# Designing a minibinder against a Planctomycetota ferredoxin domain

The surface covered by the binder consisted of a cysteine-rich loop and a neighbouring helix, with a few residues near the target's C-terminus at one edge. The target was a 2Fe-2S ferredoxin-type domain-containing protein from a Planctomycetota bacterium, and the 87-residue minibinder met it mainly with the face of a β-sheet. All structures and binding outcomes here were computed, and none was measured.

Target sequence: MSKITVISATETKVAEGNGSLLEVCYDHDLPIPFGCQSGKCGICTVKVVDGKLAETSRSEAAILEAFDCGEGVRLACQAHVAGDVVLEPING

Starting binder sequence: GRIIARIVAELEGTVMLSFFDENGNRVGRGAMERDDKDPNIWYPYAMVEKVLFRHEAIIDTDDPREIARVFLSMMRKDAPQYDFRLQ

Structure prediction before any mutation:
Amino acid sequence: MSKITVISATETKVAEGNGSLLEVCYDHDLPIPFGCQSGKCGICTVKVVDGKLAETSRSEAAILEAFDCGEGVRLACQAHVAGDVVLEPING
Amino acid sequence: GRIIARIVAELEGTVMLSFFDENGNRVGRGAMERDDKDPNIWYPYAMVEKVLFRHEAIIDTDDPREIARVFLSMMRKDAPQYDFRLQ
Repeated sequence: MSKITVISATETKVAEGNGSLLEVCYDHDLPIPFGCQSGKCGICTVKVVDGKLAETSRSEAAILEAFDCGEGVRLACQAHVAGDVVLEPING
Repeated sequence: GRIIARIVAELEGTVMLSFFDENGNRVGRGAMERDDKDPNIWYPYAMVEKVLFRHEAIIDTDDPREIARVFLSMMRKDAPQYDFRLQ
């Protein structure tokens, strides 16, 4: 289990979880907005403030590049937990 | 105010959009995805200036610009304070 901290515009929320970040967010009501949940719409973009998520796949990286997201940004709906992490949603 | 949408990528069954204000700043991202089973059903999603847009639409064209125009029309109805335009 890893400690996931989400710093949104209105609150900071902490949960413990592993595996799919999408599932952890829904299970713990973490304040990250989601749209398509298929890694295409960019609503779930988060900045990794501290720690790391599991390695970015080639397909996720291509979407992030198409949206011009910059370094340290991930699609939360496609990411997997890989240790303690601090996240800041770009849209929330 | 005026928001300019730009198609930034086209994938099979997906049209990706970015949204910009009058000064050229990116203020949103989104995509439209075709349904797995019914090729005329599309699911548009976008977040623009912290406002969520989510719909289900029947669109019987494969032209990505027309698909985007349908979504922008829906967004104008949801948020009439914005003048959404396709670049």

Each round made substitutions in the working design, the best binder up to that point, and was compared with it. Substituted residues always belong to the binder, and the residues they touch belong to the target.

## Round 1: Met16 to Tyr, Ser18 to Leu

On the binder's second strand, Met16 lay against Ile63 and Phe67 of the target helix, while Ser18 grazed Phe67. The model suggested that Tyr16 and Leu18 together left affinity far lower than before. No reliable complex emerged, and both were dropped. Two larger side chains may have crowded the helix, though their effects could not be separated.

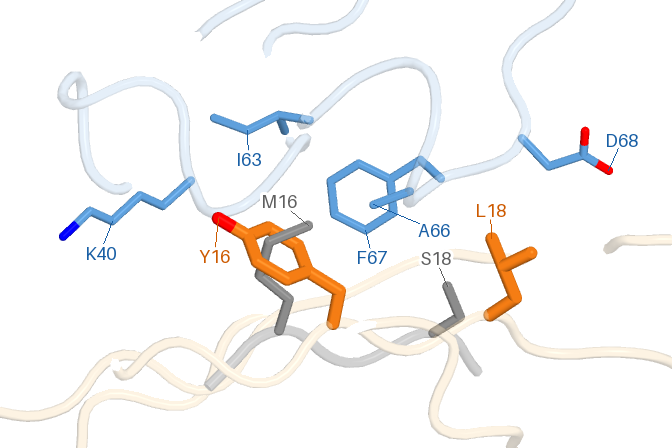
Met16 to Tyr and Ser18 to Leu near target Ile63 and Phe67, with old side chains in gray, new ones in orange and target residues in blue. Only one of the repeated predictions is pictured each time, with dashes for its possible hydrogen bonds; the discussion ignores those that don't recur across predictions.

## Round 2: Arg26 to Phe, Glu33 to Gln, Ala46 to Lys

Arg26, in a loop, hydrogen-bonded to the backbone of target Phe67 and formed a salt bridge with Asp68. Glu33, on the third strand, hydrogen-bonded to Ser38 and lay against Lys40, and Ala46 brushed Ile43. The predicted effect of the three substitutions was a large drop in target engagement, with no dependable binding mode, so none was kept. Phenylalanine cannot replace arginine's polar bonds, and glutamine lacks the negative charge that could complement Lys40. Either loss may have mattered.

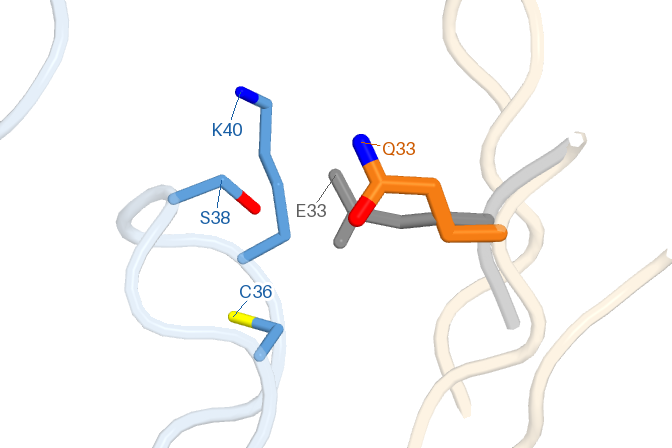
Glu33 to Gln, overlaid on the working design's pose, beside target Ser38 and Lys40.

## Round 3: Ala31 to Leu, Glu33 to Phe

Ala31 sat against target Lys40 and Cys41, two positions along the strand from Glu33 and its bond to Ser38. Predicted affinity fell far below the working design's, and the pair was discarded. The model could not place the variant with confidence. Leucine may have been too large for alanine's space, and phenylalanine could not supply the hydrogen bond.

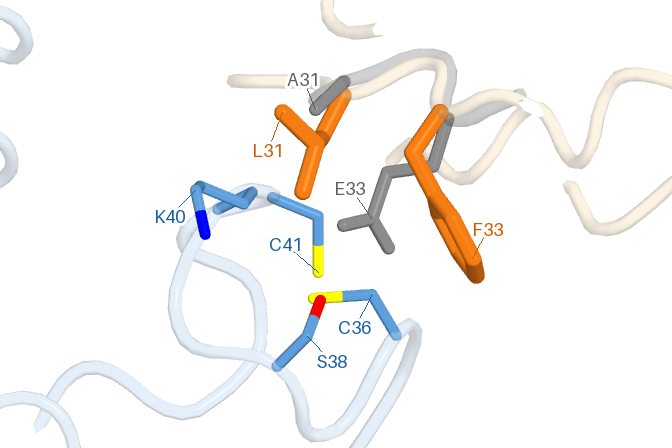
Ala31 to Leu and Glu33 to Phe, overlaid on the working design's pose, near target Ser38, Lys40 and Cys41.

## Round 4: Val8 to Ile, Thr14 to Ile, Tyr45 to Trp

Val8, on the first strand, touched target Phe67, and Thr14 touched Lys40. Tyr45, on the fourth strand, covered Gly35, Cys36 and Cys41. Bearing these substitutions, the binder was predicted to bind much less strongly and was set aside. Ile8 added Ala66, Ile14 kept Lys40 and Trp45 added Ile43, but the binder's Glu33 no longer rested on Lys40. The extra bulk may have shifted the sheet against the target loop.

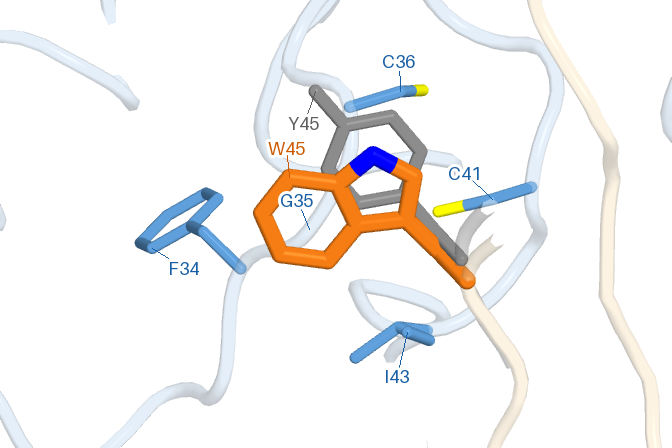
Tyr45 to Trp beside target Gly35, Cys36, Cys41 and Ile43.

## Round 5: Tyr45 to His

Here only Tyr45, the ring over target Gly35, Cys36 and Cys41, was changed. The model suggested that histidine left affinity higher than before, and this variant became the working design. His45 touched the same three residues, and the binder's Arg29 gained contact with Gly42. A smaller polar ring probably let the sheet settle more comfortably on the loop.

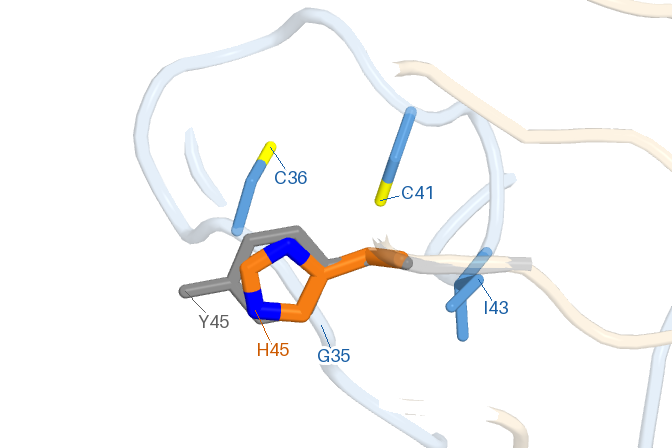
Tyr45 to His beside target Gly35, Cys36 and Cys41.

## Round 6: Arg54 to Lys

Arg54, on the fifth strand, had initially hydrogen-bonded to the backbone of target Phe34 but only grazed that residue in the working design. Lysine reduced predicted engagement, so arginine stayed. Lys54 lightly touched Phe34 and Gly35, and the binder's His45 gained a hydrogen bond to the Cys36 backbone. These contacts did not explain the decline.

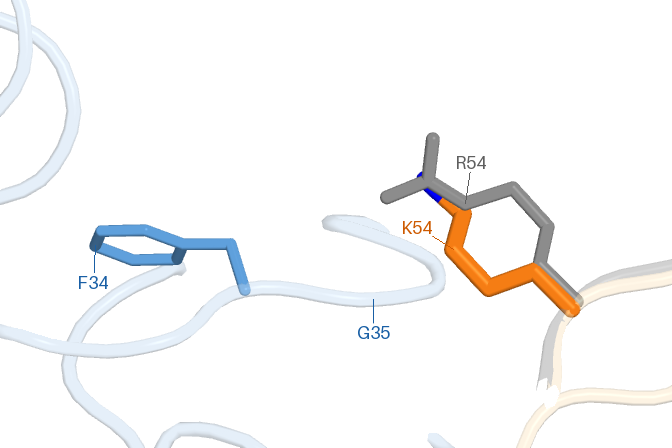
Arg54 to Lys near target Phe34 and Gly35.

## Round 7: Ala9 to Leu

The binder's Ala9, on the first strand, made marginal contact with target Ala66. With leucine there, predicted affinity stayed about level, and the change was not adopted. Leu9 made fuller contact with Ala66, while the binder's Arg29 lost Gly42, so a gain may have been offset by a loss.

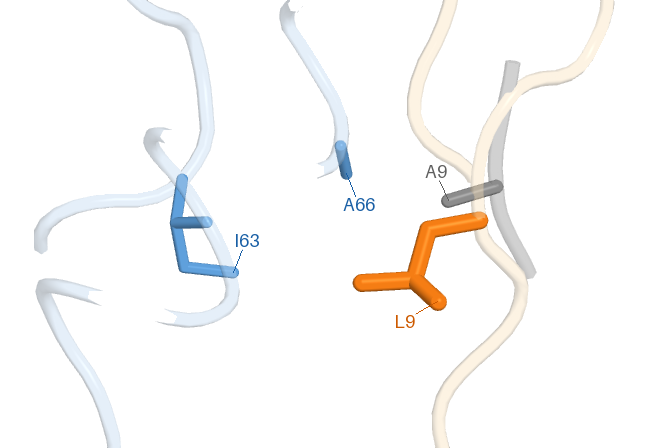
Ala9 to Leu near target Ile63 and Ala66.

## Round 8: Leu11 to Met, Arg29 to Met

Leu11 rested on target Lys40. Arg29, on the third strand, lay against Gly42 and Phe67 and hydrogen-bonded to the Phe67 backbone. Bearing both methionines, the binder was predicted to bind more strongly, and both were carried forward. Met11 touched Ile63 instead of Lys40. Met29 gave up the hydrogen bond but kept Gly42 and Phe67 and added Thr45, while the binder's Lys50 bonded to the Gly92 backbone. Flexible nonpolar chains plausibly suited the hydrophobic helix face, though neither was tested alone.

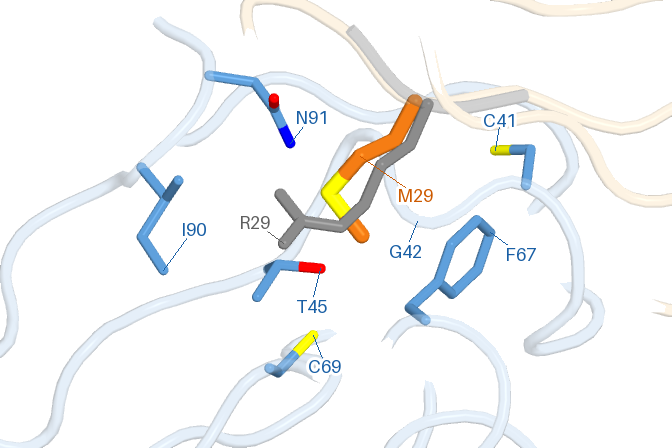
Arg29 to Met among target Gly42, Thr45 and Phe67.

## Round 9: Thr14 to Ala, Met16 to Leu, His45 to Asn

Thr14 touched target Lys40, Met16 spanned Ile63, Ala66 and Phe67, and His45 covered Gly35, Cys36 and Cys41. The model suggested that the three substitutions left affinity about where it was, and none was taken up. Ala14 had no consistent contact, Leu16 lost Ala66 and Asn45 lost Cys36. The binder's Met11 picked up Lys40, perhaps compensating for the missing threonine.

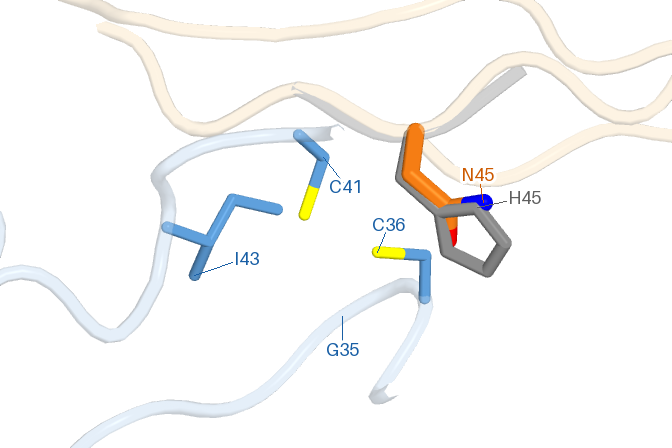
His45 to Asn near target Gly35, Cys36 and Cys41.

## Round 10: Thr14 to Ile, Met29 to Ser, Gly30 to Ala

Thr14 lay on target Lys40, Met29 lay on Gly42, Thr45 and Phe67, and Gly30 made a backbone-to-backbone hydrogen bond with Cys41. The combination reduced computed engagement and was dropped. Ile14 kept Lys40, and Ser29 kept Phe67 and bonded to the Cys41 backbone, but Ala30 lost glycine's hydrogen bond. Elsewhere in the binder, Met47 lost Pro33, and Lys50 traded its Gly92 bond for contact with Asn91. The added methyl at position 30 may have pushed the backbones apart, and serine covered less surface than methionine.

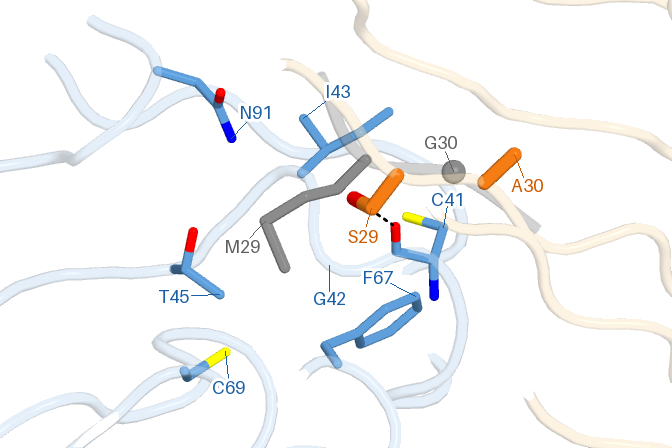
Met29 to Ser and Gly30 to Ala near target Cys41, Gly42 and Phe67.

## Round 11: Val8 to Gly, Met16 to Phe, Arg26 to His

All three original residues met the target helix: Val8 at Ala66 and Phe67, Met16 at those two and Ile63, and Arg26 at the Phe67 backbone. Predicted affinity was greatly diminished, with no trustworthy complex, and the working design stood. Glycine removed a nonpolar contact, phenylalanine added rigid bulk and histidine had less reach than arginine. Any of these could have contributed.

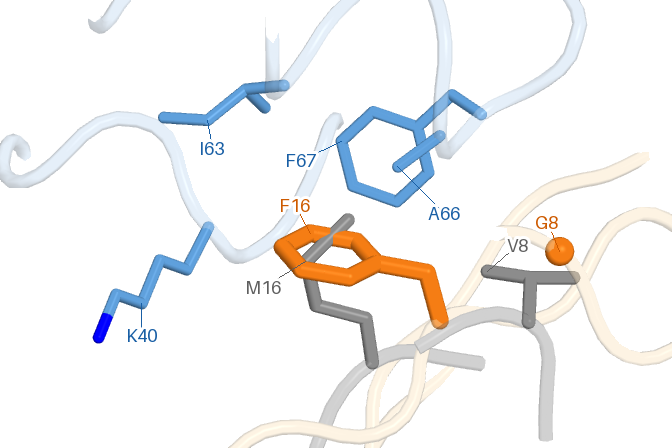
Met16 to Phe and Val8 to Gly near target Ile63, Ala66 and Phe67.

## Round 12: His45 to Asn, Leu52 to Met

His45 covered target Gly35, Cys36 and Cys41, while Leu52, on the fifth strand, only just reached Ile43. Bearing this pair, the binder was expected to bind with about the same strength, so neither was kept. Asn45 again lost Cys36, and Met52 settled against Ile43. The binder's Arg54 regained its Phe34 backbone bond as Lys50 lost its bond to Gly92. As in round 9, a compact polar residue seemed adequate at position 45.

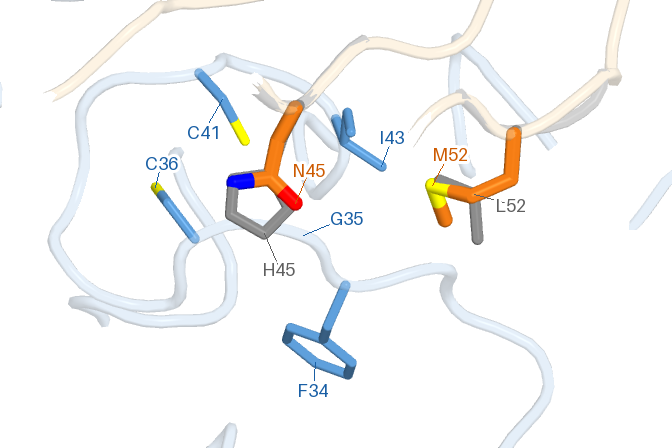
His45 to Asn and Leu52 to Met near target Gly35, Cys41 and Ile43.

## Round 13: Leu52 to Met, Arg69 to Asn

Leu52 skimmed target Ile43, and Arg69, in the binder's helix, had no lasting target contact. The model suggested that affinity remained roughly as before, and the working design was unchanged. Met52 again lay against Ile43 and the binder's Arg54 bonded to Phe34, while Asn69 stayed off the interface. These added contacts apparently counted for little here.

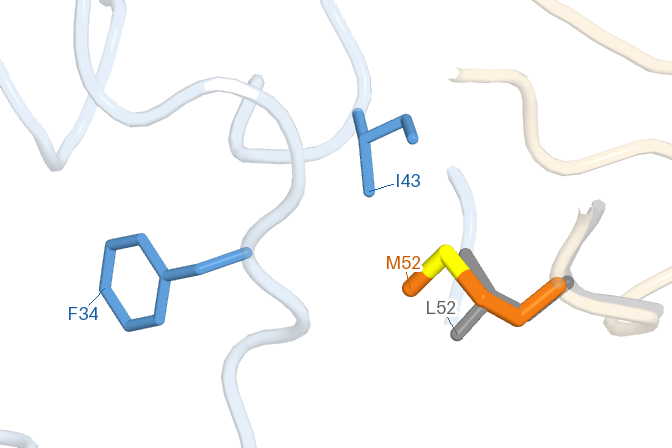
Leu52 to Met near target Phe34 and Ile43.

## Round 14: Val8 to Met, Gly30 to Phe, Glu33 to Ser

Val8 touched target Ala66 and Phe67, Gly30 paired with the Cys41 backbone, and Glu33 engaged Ser38 and Lys40. The predicted effect on engagement was a steep reduction, and all three substitutions were discarded. The model found no convincing way to dock the variant. A ring at position 30 probably obstructed the close backbone approach, consistent with round 10, although the other changes may have shared the cost.

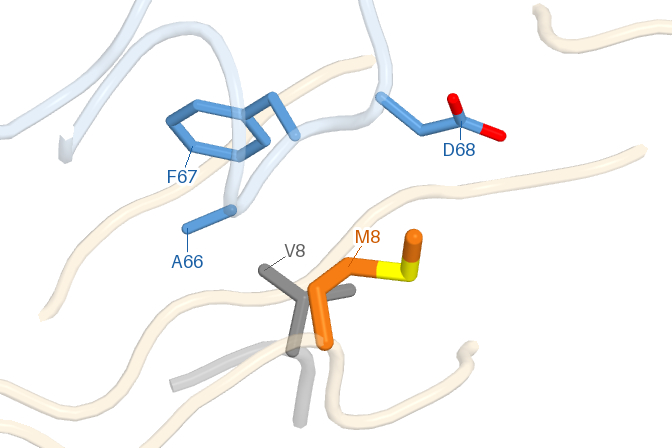
Val8 to Met near target Ala66 and Phe67.

## Round 15: Met16 to Leu

Met16, which spanned target Ile63, Ala66 and Phe67, was now changed alone. Predicted affinity was essentially retained, and the substitution was not adopted in this round. Leu16 kept Ile63 and Phe67 and exchanged Ala66 for Lys40, while the binder's Met29 lost Thr45. Two aliphatic chains of similar size appeared to serve equally well.

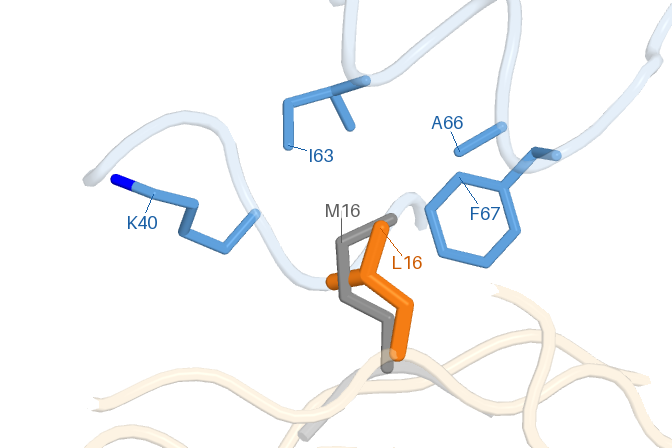
Met16 to Leu among target Lys40, Ile63, Ala66 and Phe67.

## Round 16: Met16 to Leu, Pro44 to Leu, Leu52 to Met

Met16 lay on the target helix, Leu52 grazed Ile43, and Pro44, on the fourth strand, had no stable target contact. Bearing all three substitutions, the binder was predicted to bind more strongly and became the working design. Leu16 touched Lys40, Ile63 and Phe67, Met52 touched Ile43, and Leu44 stayed clear of the target. The binder's Arg54 bonded to Phe34, and Met29 lost Thr45.

These contact changes had all appeared before without a predicted gain. Replacing proline restores a backbone NH and may have steadied the strand carrying His45, but that substitution was never isolated, so the credit belonged to the combination.

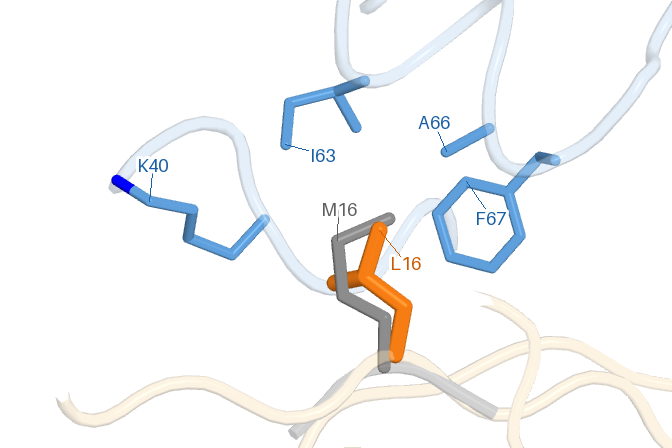
Met16 to Leu near target Lys40, Ile63 and Phe67.

## Round 17: Arg26 to Met, Ala31 to Arg

Arg26 hydrogen-bonded to the backbone of target Phe67, and Ala31 fitted against Lys40 and Cys41. The model suggested that this pair left affinity far lower than before, with no reliable placement, and it was dropped. Methionine could not donate the hydrogen bond, and arginine at position 31 would have brought both bulk and positive charge next to Lys40.

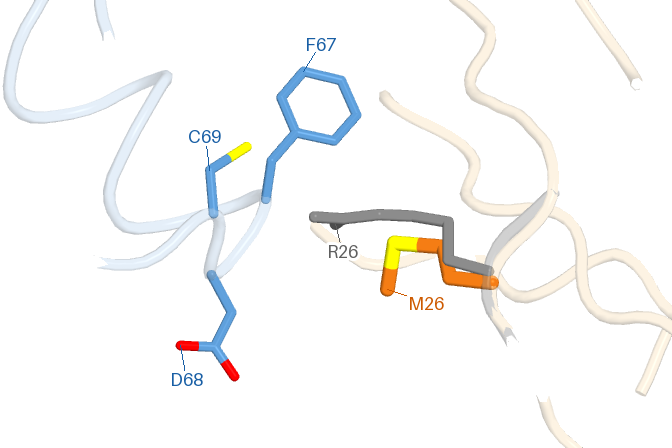
Arg26 to Met, overlaid on the working design's pose, near target Phe67 and Asp68.

## Round 18: Lys50 to Tyr

Lys50, in a binder loop, lightly touched target Ala9, Asn91 and Gly92. With tyrosine, predicted engagement was comparable to the working design's, and lysine stayed. Tyr50 lay more fully against Asn91 and Gly92, suggesting that extra contact with the target's probably mobile tail offered little.

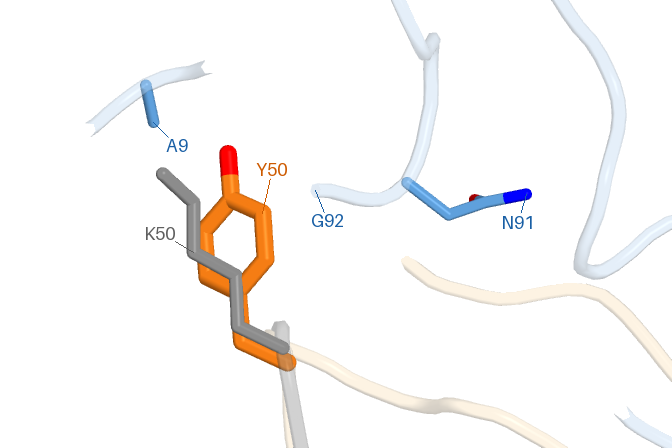
Lys50 to Tyr near target Ala9, Asn91 and Gly92.

## Round 19: Ala31 to Ser

Ala31, against target Lys40 and Cys41, was changed alone. Computed affinity held about steady, and alanine remained. Ser31 kept both contacts. Together with the leucine and arginine variants, this suggested that small size mattered more here than polarity.

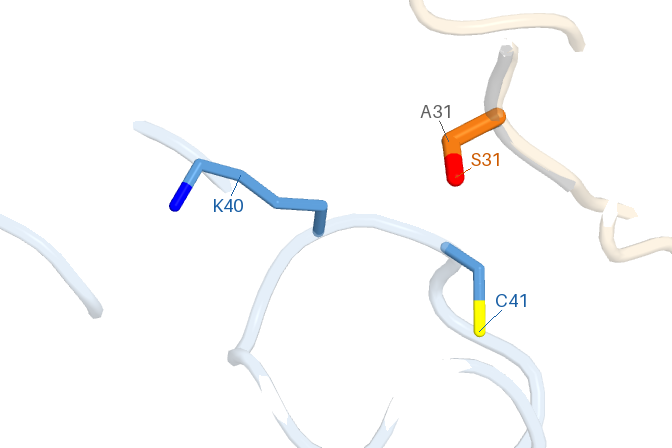
Ala31 to Ser beside target Lys40 and Cys41.

## The final design

The best design was that of round 16, with a confidently modelled interface and far stronger predicted binding than the start. It carried Leu11 to Met, Met16 to Leu, Arg29 to Met, Pro44 to Leu, Tyr45 to His and Leu52 to Met.

Final binder sequence: GRIIARIVAEMEGTVLLSFFDENGNRVGMGAMERDDKDPNIWYLHAMVEKVMFRHEAIIDTDDPREIARVFLSMMRKDAPQYDFRLQ

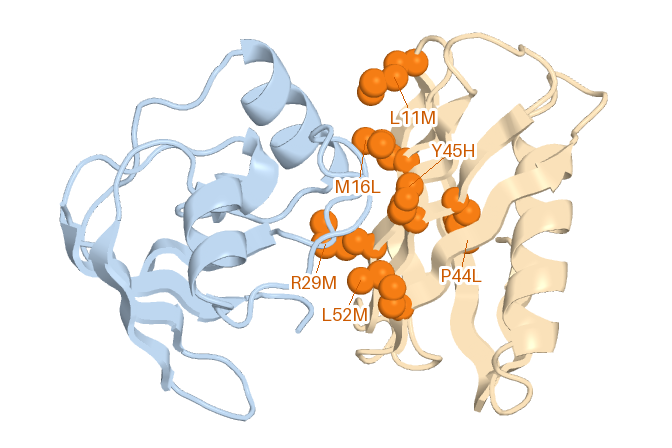
The whole final complex, with the target in pale blue, the binder in pale orange and side chains that differ from the start as orange spheres.

## What this target wants from a binder

Over the target's cysteine-rich loop, the predictions favored a close fit with little bulk. That meant binder Gly30 paired with the Cys41 backbone, alanine or serine at position 31, and a compact polar residue at 45, where histidine improved on tyrosine and asparagine appeared comparable. Around target Ile63 and Phe67, they favored moderate aliphatic side chains: Val8, Met11, leucine or methionine at 16, and Met29. Binder Met47 and Met52 covered target Ile43, and leucine in place of Pro44 was part of the best combination.

The predictions also favored keeping three polar links, from binder Arg26 to the Phe67 backbone, Glu33 to Ser38, and Arg54 to the Phe34 backbone. Even lysine fell short at 54. Every variant that replaced Arg26 or Glu33 fared far worse, as did those with aromatics at 16 or 30, large residues at 31, or tryptophan at 45. Those changes always came with others, so they are risks to avoid whose individual costs remain unknown. Extra contact at the edges, through binder positions 9 and 50, brought no predicted benefit.